# Side-chain replacements in a minibinder against a bacterial CoA-binding protein

The target was a CoA-binding protein from bacteria, possibly a single domain of it.

Target sequence: MDSEGRIAIVGLSPKEHRDSHKVAKYLIEHGHDVVPVHPKATEILGRKCYPNLKSVEGPIEVVDVFLNPDRVTNVAEEAVEIGAKYFWLQLGVINDDAAELVRQAGLSVVMDRCIKIEHERISRGS

Starting binder sequence: MTLEEAREIFKNNSKEEALKIVMDRLFYEENEIVYLEDDEEYKKEMKPFNKIEKEIFALIEELLAQ

Predicted complex (target, then binder):
């Protein structure tokens, strides 16, 4: 992930032990602009948290998803609507219908992979 | 998920695999509660979930220390 744009992390947990929180912290520490999206929280990792993807102010390039698979389709529709370029489904998040939906709309899709792990691999290999 | 279910998972799998299964299940269960539209239902479900999650983490620490 070499985006200069913002990364919206949908399902970013305020609980420090969750993978979504660890991934968000990693990306922030490596200079990425992370936007938390969570239906109940108002602030995560010192950043304003938005209740849904469509409420986020300004452009989002990457939509990174930590949700149960059956919730992914709504987020996929929102990612297309807001004009995101990348739709990233984290480890264990598999929804072929959502992936097809965003792919047909022209977005690049990554499914069942951890954005932190891929970032570490690229950074070490460069 | 219950403590008994977590113990059974650790009994039947490697420590690494068991940890993944338990953590994935806790994530799944919490995600279902977080997205409840009714605030009263959310509060009713989240409070006991947070309690059992703490107990399961204590169990995990115990089992991994062996």
């Amino acid at each position: 992930m070499d985006s200069e744009g913002r990364i919206a992390i949908v399902g970013l947990s305020p609980k420090e032990h969750r993978d979504s929180h660890k991934v968000a912290k990693y990306l922030i520490e490596h200079g990425h602009d992370v936007v938390p999206v969570h239906p109940k929280a108002t602030e995560i990792l010192g950043r304003k948290c938005y209740p849904n993807l469509k409420s986020v102010e300004g452009p989002i390039e990457v939509v990174d998803v930590f949700l149960n698979p059956d919730r992914v389709t709504n987020v996929a529709e929102e990612a297309v609507e807001i004009g995101a370029k990348y739709f990233w489904l984290q480890l264990g998040v598999i929804n072929d219908d959502a992936a097809e939906l965003v792919r047909q709309a022209g977005l690049s899709v990554v499914m069942d992979r951890c954005i932190k792990i891929e970032h570490e691999r690229i950074s070490r290999g460069s | 998920m219950t403590l008994e279910e977590a113990r059974e998972i650790f009994k039947n799998n490697s420590k690494e695999e068991a940890l993944k299964i338990v953590m994935d299940r806790l994530f799944y269960e919490e995600n279902e509660i977080v997205y409840l539209e009714d605030d009263e239902e959310y509060k009713k479900e989240m409070k006991p979930f947070n309690k059992i999650e703490k107990e399961i983490f204590a169990l995990i620490e115990e089992l991994l220390a062996q």

All structures and binding outcomes described here were predicted by computation, and none was measured.

Design 1. The binder was modified through Tyr35→Ile and Phe49→Glu, and its predicted affinity fell sharply. In the starting design, Tyr35 of helix 2 had rested against target Pro39, Leu67 and Arg71, whereas Phe49 of helix 3 only grazed target Lys15 and Arg18. The variant could not be placed reliably on the target. Loss of the broad tyrosine ring was a plausible cause, although the replacements were not tested separately.

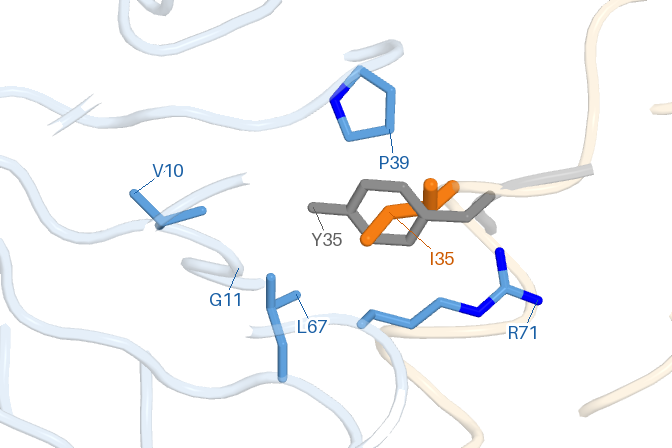
Tyr35→Ile with target Val10, Gly11, Pro39, Leu67 and Arg71, showing the old side chain in gray, the new in orange and target residues in blue. Only one of the repeated predictions is pictured each time, with dashes for its possible hydrogen bonds; the description keeps to bonds found in a majority of the models.

Design 2. With Leu36→Gln, the computed affinity stayed about where it was. This binder loop residue lost its backbone hydrogen bond to target Lys40, while binder Leu26 gained one to target Arg18. The changes may have offset each other, and the starting design remained the running best.

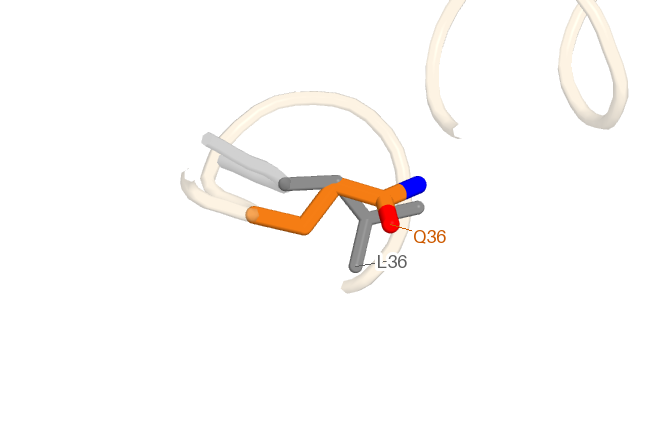
Leu36→Gln, with no target residue near enough to draw.

Design 3. The sequence containing Phe27→Leu, Glu32→Asp, Leu36→Ala and Phe57→Lys was predicted to bind far more loosely. Binder Phe27 had lain against target Phe66 and Leu67, and binder Phe57 against target His17. Binder Glu32 had hydrogen-bonded to target Asn68 and formed a salt bridge with Arg71, partners that a shorter aspartate might struggle to reach. No dependable complex emerged to test this idea, and the set was dropped.

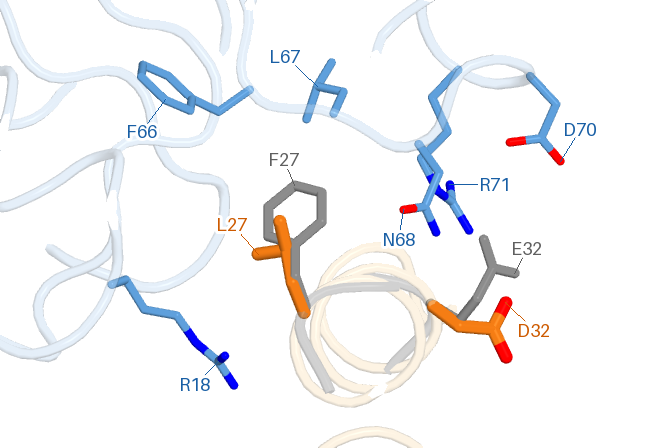
Glu32→Asp and Phe27→Leu overlaid on the earlier pose, with target Arg18, Phe66, Leu67, Asn68 and Arg71.

Design 4. When Leu63→Lys was assessed, the binder was predicted to outperform the running best. Neither side chain at this helix 3 position made lasting contact with the target, so the interface did not explain the gain. Lys63 was carried forward.

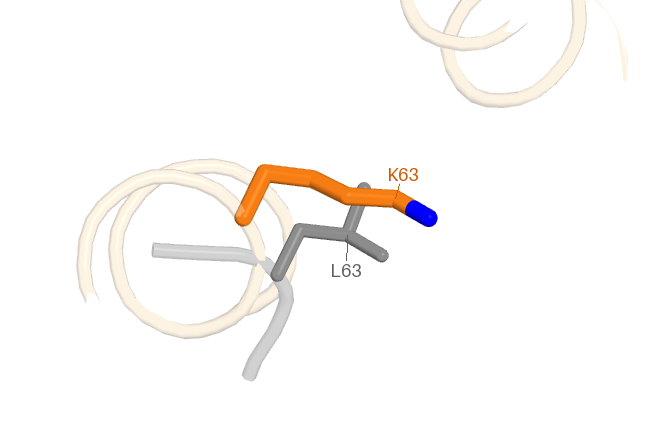
Leu63→Lys, with no target residue within drawing range.

Design 5. The binder was altered through Asp24→Arg, and its modelled affinity dropped steeply. Asp24, in helix 2, had no persistent partner on the target, yet reversing its charge left the binding mode unresolved. No lost contact accounted for this, and design 4 remained the running best.

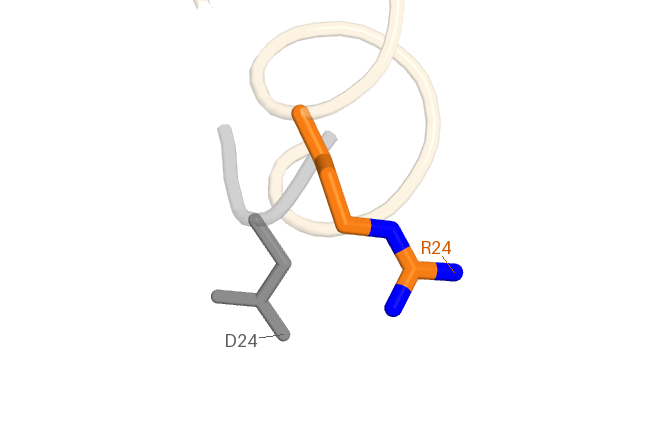
Asp24→Arg on the earlier pose, with no target residue close enough to show.

Design 6. With Asn31→Glu and Tyr42→Phe, the expected affinity fell greatly. Binder Asn31, in helix 2, had nestled against target Leu67 and Asn68, hydrogen-bonding to the latter's backbone and side chain. Binder Tyr42 had leaned on target Lys40. Each replacement removed a hydrogen-bond donor, but without a trustworthy model of the complex neither could be singled out. The pair was discarded.

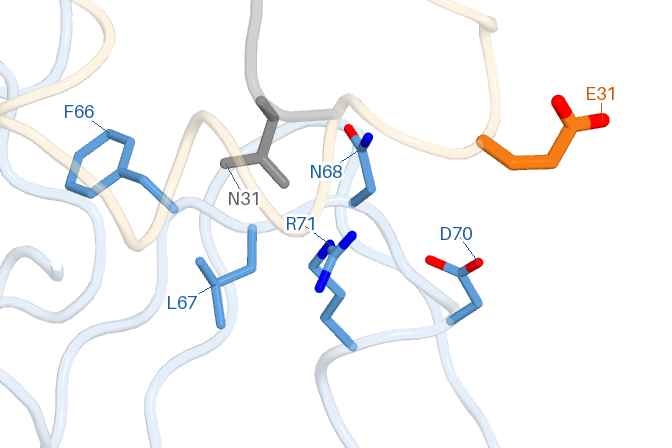
Asn31→Glu on the earlier pose, beside target Phe66, Leu67, Asn68, Asp70 and Arg71.

Design 7. The sequence containing Leu26→Glu, Tyr28→Asn, Asp39→Gln and Asn50→Trp was computed to bind much more loosely. Binder Tyr28 had engaged target Asn68, Asp39 had paired with target Lys40, and Asn50 had hydrogen-bonded to target Lys15. Neutral glutamine cannot form a salt bridge, and tryptophan may have been too bulky for the site beside the target's Lys15. The variant found no well-defined placement and was not kept.

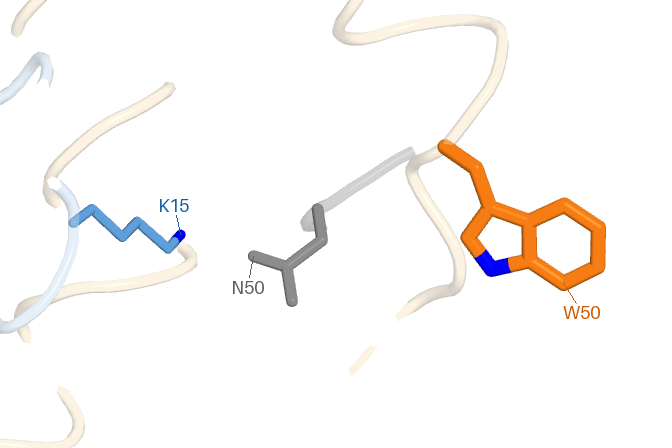
Asn50→Trp on the earlier pose, next to target Lys15.

Design 8. On assessment of Tyr28→Ser and Asn31→Glu, the binder underperformed the running best in the prediction. Binder Glu31 kept the hydrogen bonding to target Asn68 and added a salt bridge to Arg71, but sat near the like-charged Asp70. Binder Ser28 only brushed target Asn68, where tyrosine had packed and made a backbone hydrogen bond. Binder Val34 gained a backbone hydrogen bond to target Lys40, but binder Asp39 lost its salt bridge to that lysine, and Glu32 its hydrogen bond to target Asn68. The losses apparently outweighed the gains, and design 4 stood.

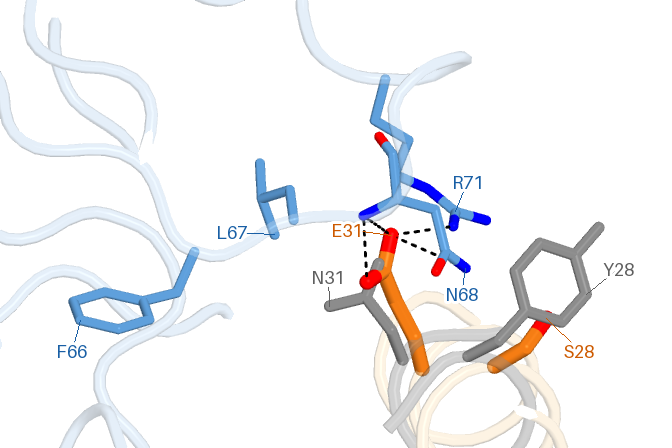
Asn31→Glu and Tyr28→Ser with target Phe66, Leu67, Asn68 and Arg71.

Design 9. The binder was modified through Phe27→Val, Glu30→Ser, Tyr42→Lys and Met46→Ile, and its predicted affinity declined severely. Binder Glu30 had formed salt bridges with target Lys15 and Arg18, which serine cannot do, and the new Lys42 put a positive charge where tyrosine had met target Lys40. Poorer charge matching was a reasonable inference, although the docking was too uncertain to confirm it. None of these replacements was retained.

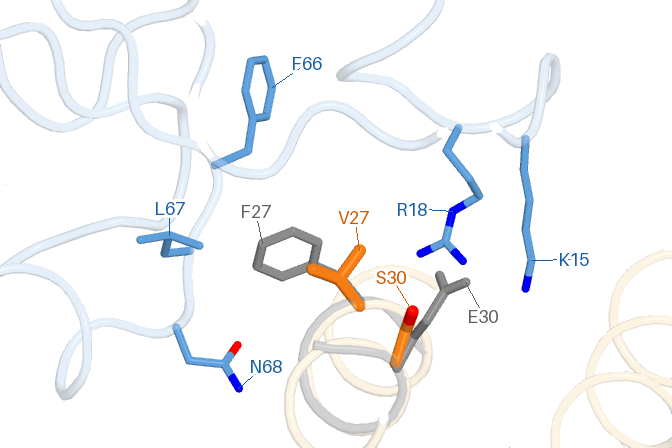
Phe27→Val and Glu30→Ser on the earlier pose, with target Lys15, Arg18, Phe66, Leu67 and Asn68.

Design 10. With Glu30→Asp, Glu32→Asp, Tyr35→Ile and Glu53→Arg, the computed affinity fell far below that of the running best. Binder Glu53, in helix 3, had paired with target Lys15 and Arg18 and hydrogen-bonded to His17, so an arginine there was probably repelled. The other replacements shortened salt-bridging acids and removed the ring at position 35. No convincing complex formed, and the set was rejected.

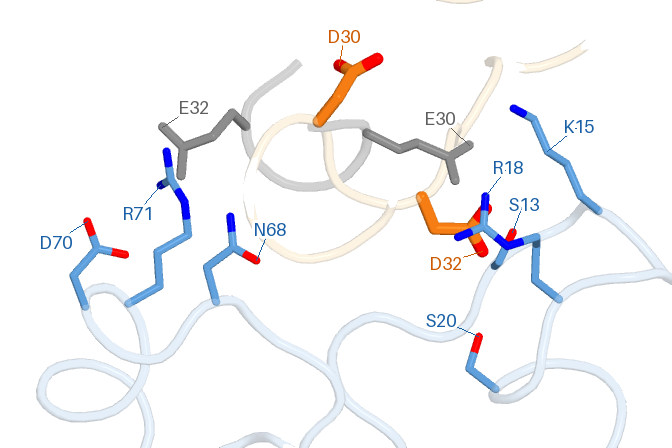
Glu32→Asp and Glu30→Asp on the earlier pose, with target Lys15, Arg18, Asn68, Asp70 and Arg71.

Design 11. The sequence containing Tyr28→Phe, Glu30→Lys, Val34→Lys and Phe57→His was expected to bind far more weakly. Lysines replaced both the acid that had paired with target Lys15 and Arg18 and the valine that had sat against target His38 and Pro39. Added positive charge probably suited this basic surface poorly, though the aromatic changes may also have mattered. The binder's position was indeterminate, and the running best was unchanged.

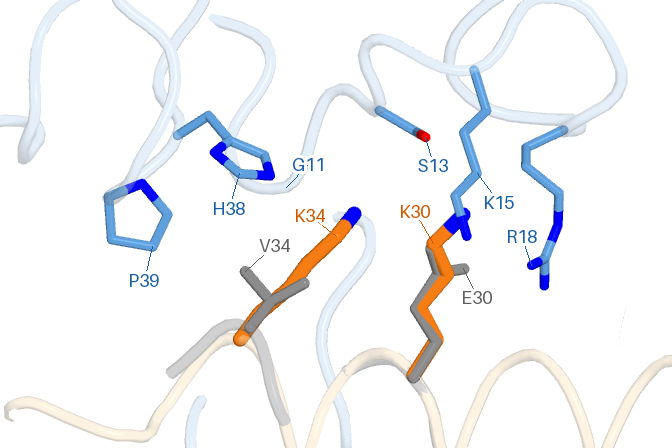
Val34→Lys and Glu30→Lys on the earlier pose, with target Lys15, Arg18, His38 and Pro39.

Design 12. When Asp24→Arg, Asn31→Glu, Val34→Asn and Phe57→Leu were assessed, the binder was predicted to surpass the running best. Binder Asn34 hydrogen-bonded to target His38, which valine's side chain could not do, and made a backbone hydrogen bond to Lys40. Binder Glu31 held the backbone of target Asn68 and gained a salt bridge to Arg71. Binder Tyr28 and Glu32 lost hydrogen bonds to target Asn68, but Glu32 also escaped the nearby charge of target Asp70. Binder Leu57 preserved the packing against target His17, and Arg24 merely skimmed target Gly92. Since Arg24 and Glu31 had appeared in poorer designs, their effects seemed to depend on the surrounding sequence. All four replacements were carried forward.

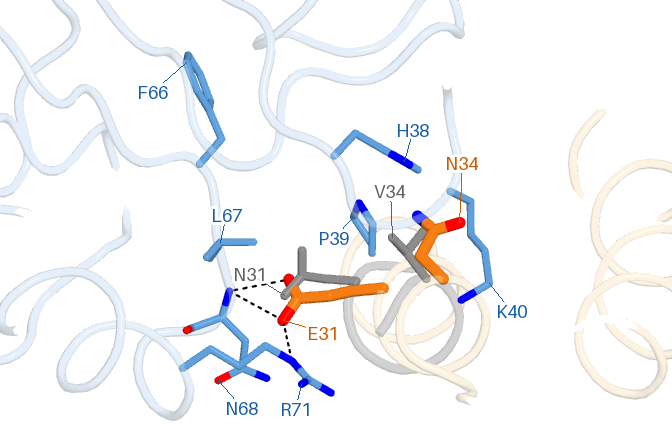
Asn31→Glu and Val34→Asn with target His38, Pro39, Lys40, Leu67, Asn68 and Arg71.

Design 13. The binder was changed through Glu30→Lys and Asp39→Phe, and its modelled affinity fell heavily. Binder Asp39 by then had only marginal contact with target Lys40, whereas Glu30 still formed salt bridges with target Lys15 and Arg18. Charge reversal at position 30 was therefore the likelier reason that no reliable complex was found. Design 12 remained the running best.

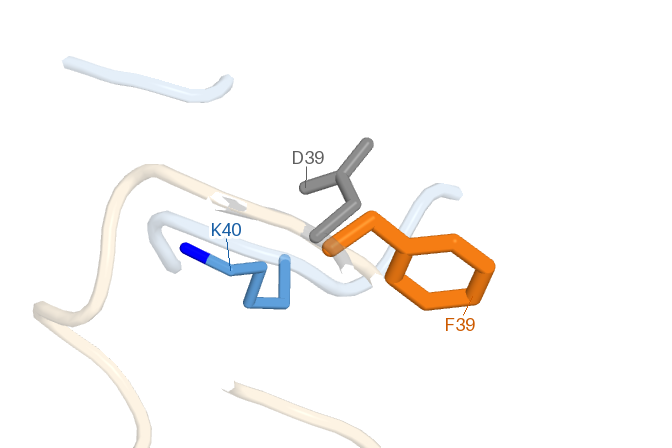
Asp39→Phe on the earlier pose, beside target Lys40.

Design 14. With Leu26→Val, Tyr28→Trp, Asn34→Thr and Tyr42→Phe, the predicted affinity dropped sharply. Binder Leu26 had made a backbone hydrogen bond to target Arg18, and Tyr28 had lain against target Asn68 and Pro69. Tryptophan may have crowded that target loop, and threonine may have missed the hydrogen bond from Asn34 to target His38. The bound arrangement was too uncertain to distinguish these causes, and the set was dropped.

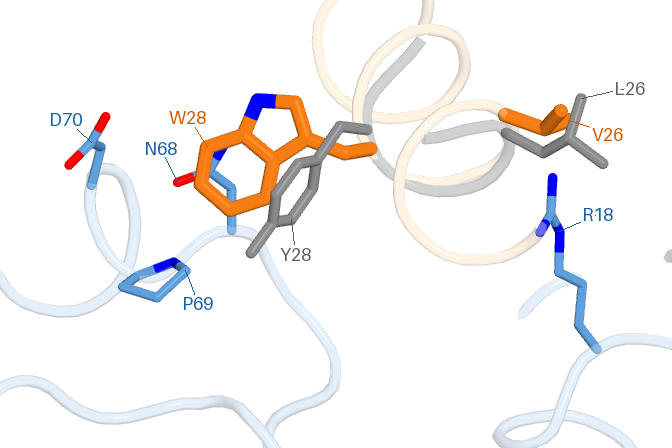
Tyr28→Trp and Leu26→Val on the earlier pose, with target Arg18, Asn68, Pro69 and Asp70.

Design 15. The sequence containing Phe27→Ala and Tyr28→Ser was predicted to bind far more tightly. Binder Ala27 touched target Arg18 instead of Phe66 and Leu67, and binder Ser28 exchanged ring packing for backbone and side-chain hydrogen bonds to target Asn68. Binder Glu32 regained its bond to that asparagine, despite again lying near target Asp70. Binder Met23 settled against target His17, while Leu26 lost its bond to target Arg18. The smaller residues may together have let helix 2 seat better, since Ser28 had made little contact beside Phe27 in design 8. Both were carried forward.

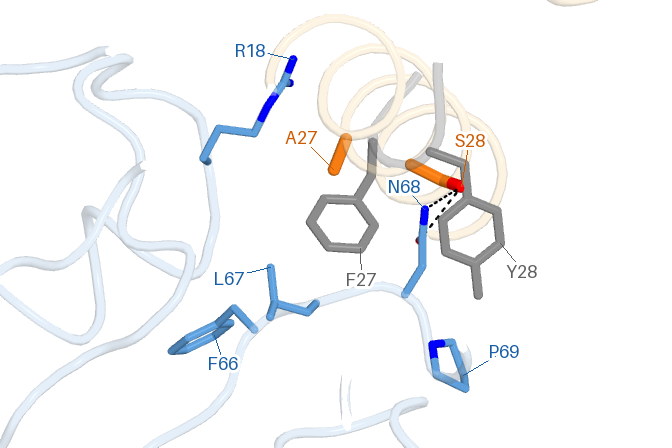
Phe27→Ala and Tyr28→Ser with target Arg18, Phe66, Leu67, Asn68 and Pro69.

Design 16. On assessment of Ala27→Pro, Glu32→Arg, Phe49→Ala and Leu57→Phe, the binder was computed to fall far short of the running best. Proline probably distorted helix 2 where alanine had met target Arg18, and arginine replaced the acid that had paired with target Arg71. Either could explain the lack of a settled binding mode, although neither was isolated. The set was discarded.

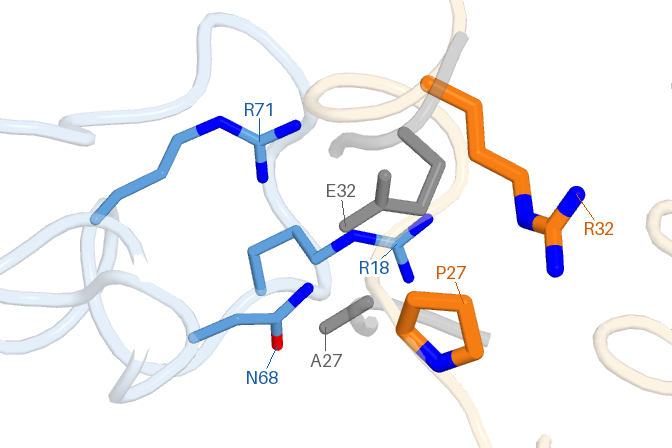
Glu32→Arg and Ala27→Pro on the earlier pose, with target Arg18, Asn68 and Arg71.

Design 17. The binder was modified through Asn34→His and Phe49→Gln, and its expected affinity decreased greatly. Binder Asn34 had hydrogen-bonded to target His38 and Lys40, and a larger imidazole ring may not have fitted there. Binder Phe49 had scarcely reached the target but might have supported the binder's own fold. No credible complex was obtained, and neither replacement was kept.

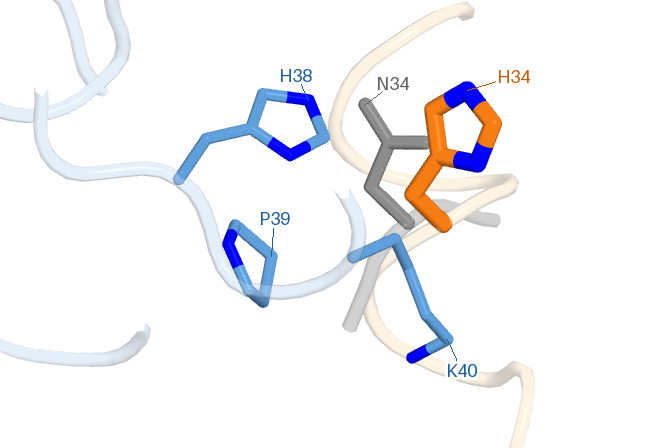
Asn34→His on the earlier pose, with target His38, Pro39 and Lys40.

The best design overall was design 15, which had a confidently modelled interface and was predicted to bind far better than the start. It carried Asp24→Arg, Phe27→Ala, Tyr28→Ser, Asn31→Glu, Val34→Asn, Phe57→Leu and Leu63→Lys.

Final binder sequence: MTLEEAREIFKNNSKEEALKIVMRRLASEEEEINYLEDDEEYKKEMKPFNKIEKEILALIEEKLAQ

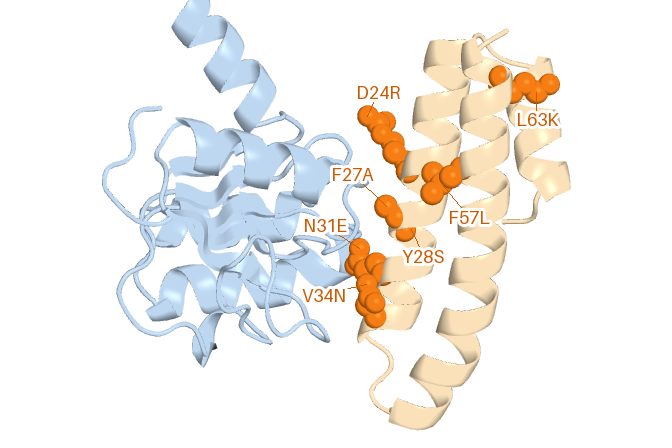
The whole final complex, with the target in pale blue, the binder in pale orange and side chains that differ from the start as orange spheres.

The predictions favored an acidic binder face against this target's basic residues. Binder Glu30 and Glu53 paired with target Lys15 and Arg18, and binder Glu31 and Glu32 engaged target Asn68 and Arg71. Small residues were favored jointly at binder positions 27 and 28, with alanine against target Arg18 and serine hydrogen-bonding to target Asn68. Compact amides at binder positions 34 and 50 supplied hydrogen bonds to target His38 and Lys15, respectively. Packing came from binder Tyr35 against target Pro39, Leu67 and Arg71, from Tyr42 against target Lys40, and from Met23 and Leu57 against target His17.

The predictions disfavored designs with positive charge at binder positions 30, 32 or 53, shortened acids at 30 or 32, proline at 27, isoleucine at 35, or bulkier residues at 28, 34 or 50. Most of these preferences were inferred from grouped replacements, and context mattered: Arg24 and Glu31 were favored only when introduced together with Asn34 and Leu57.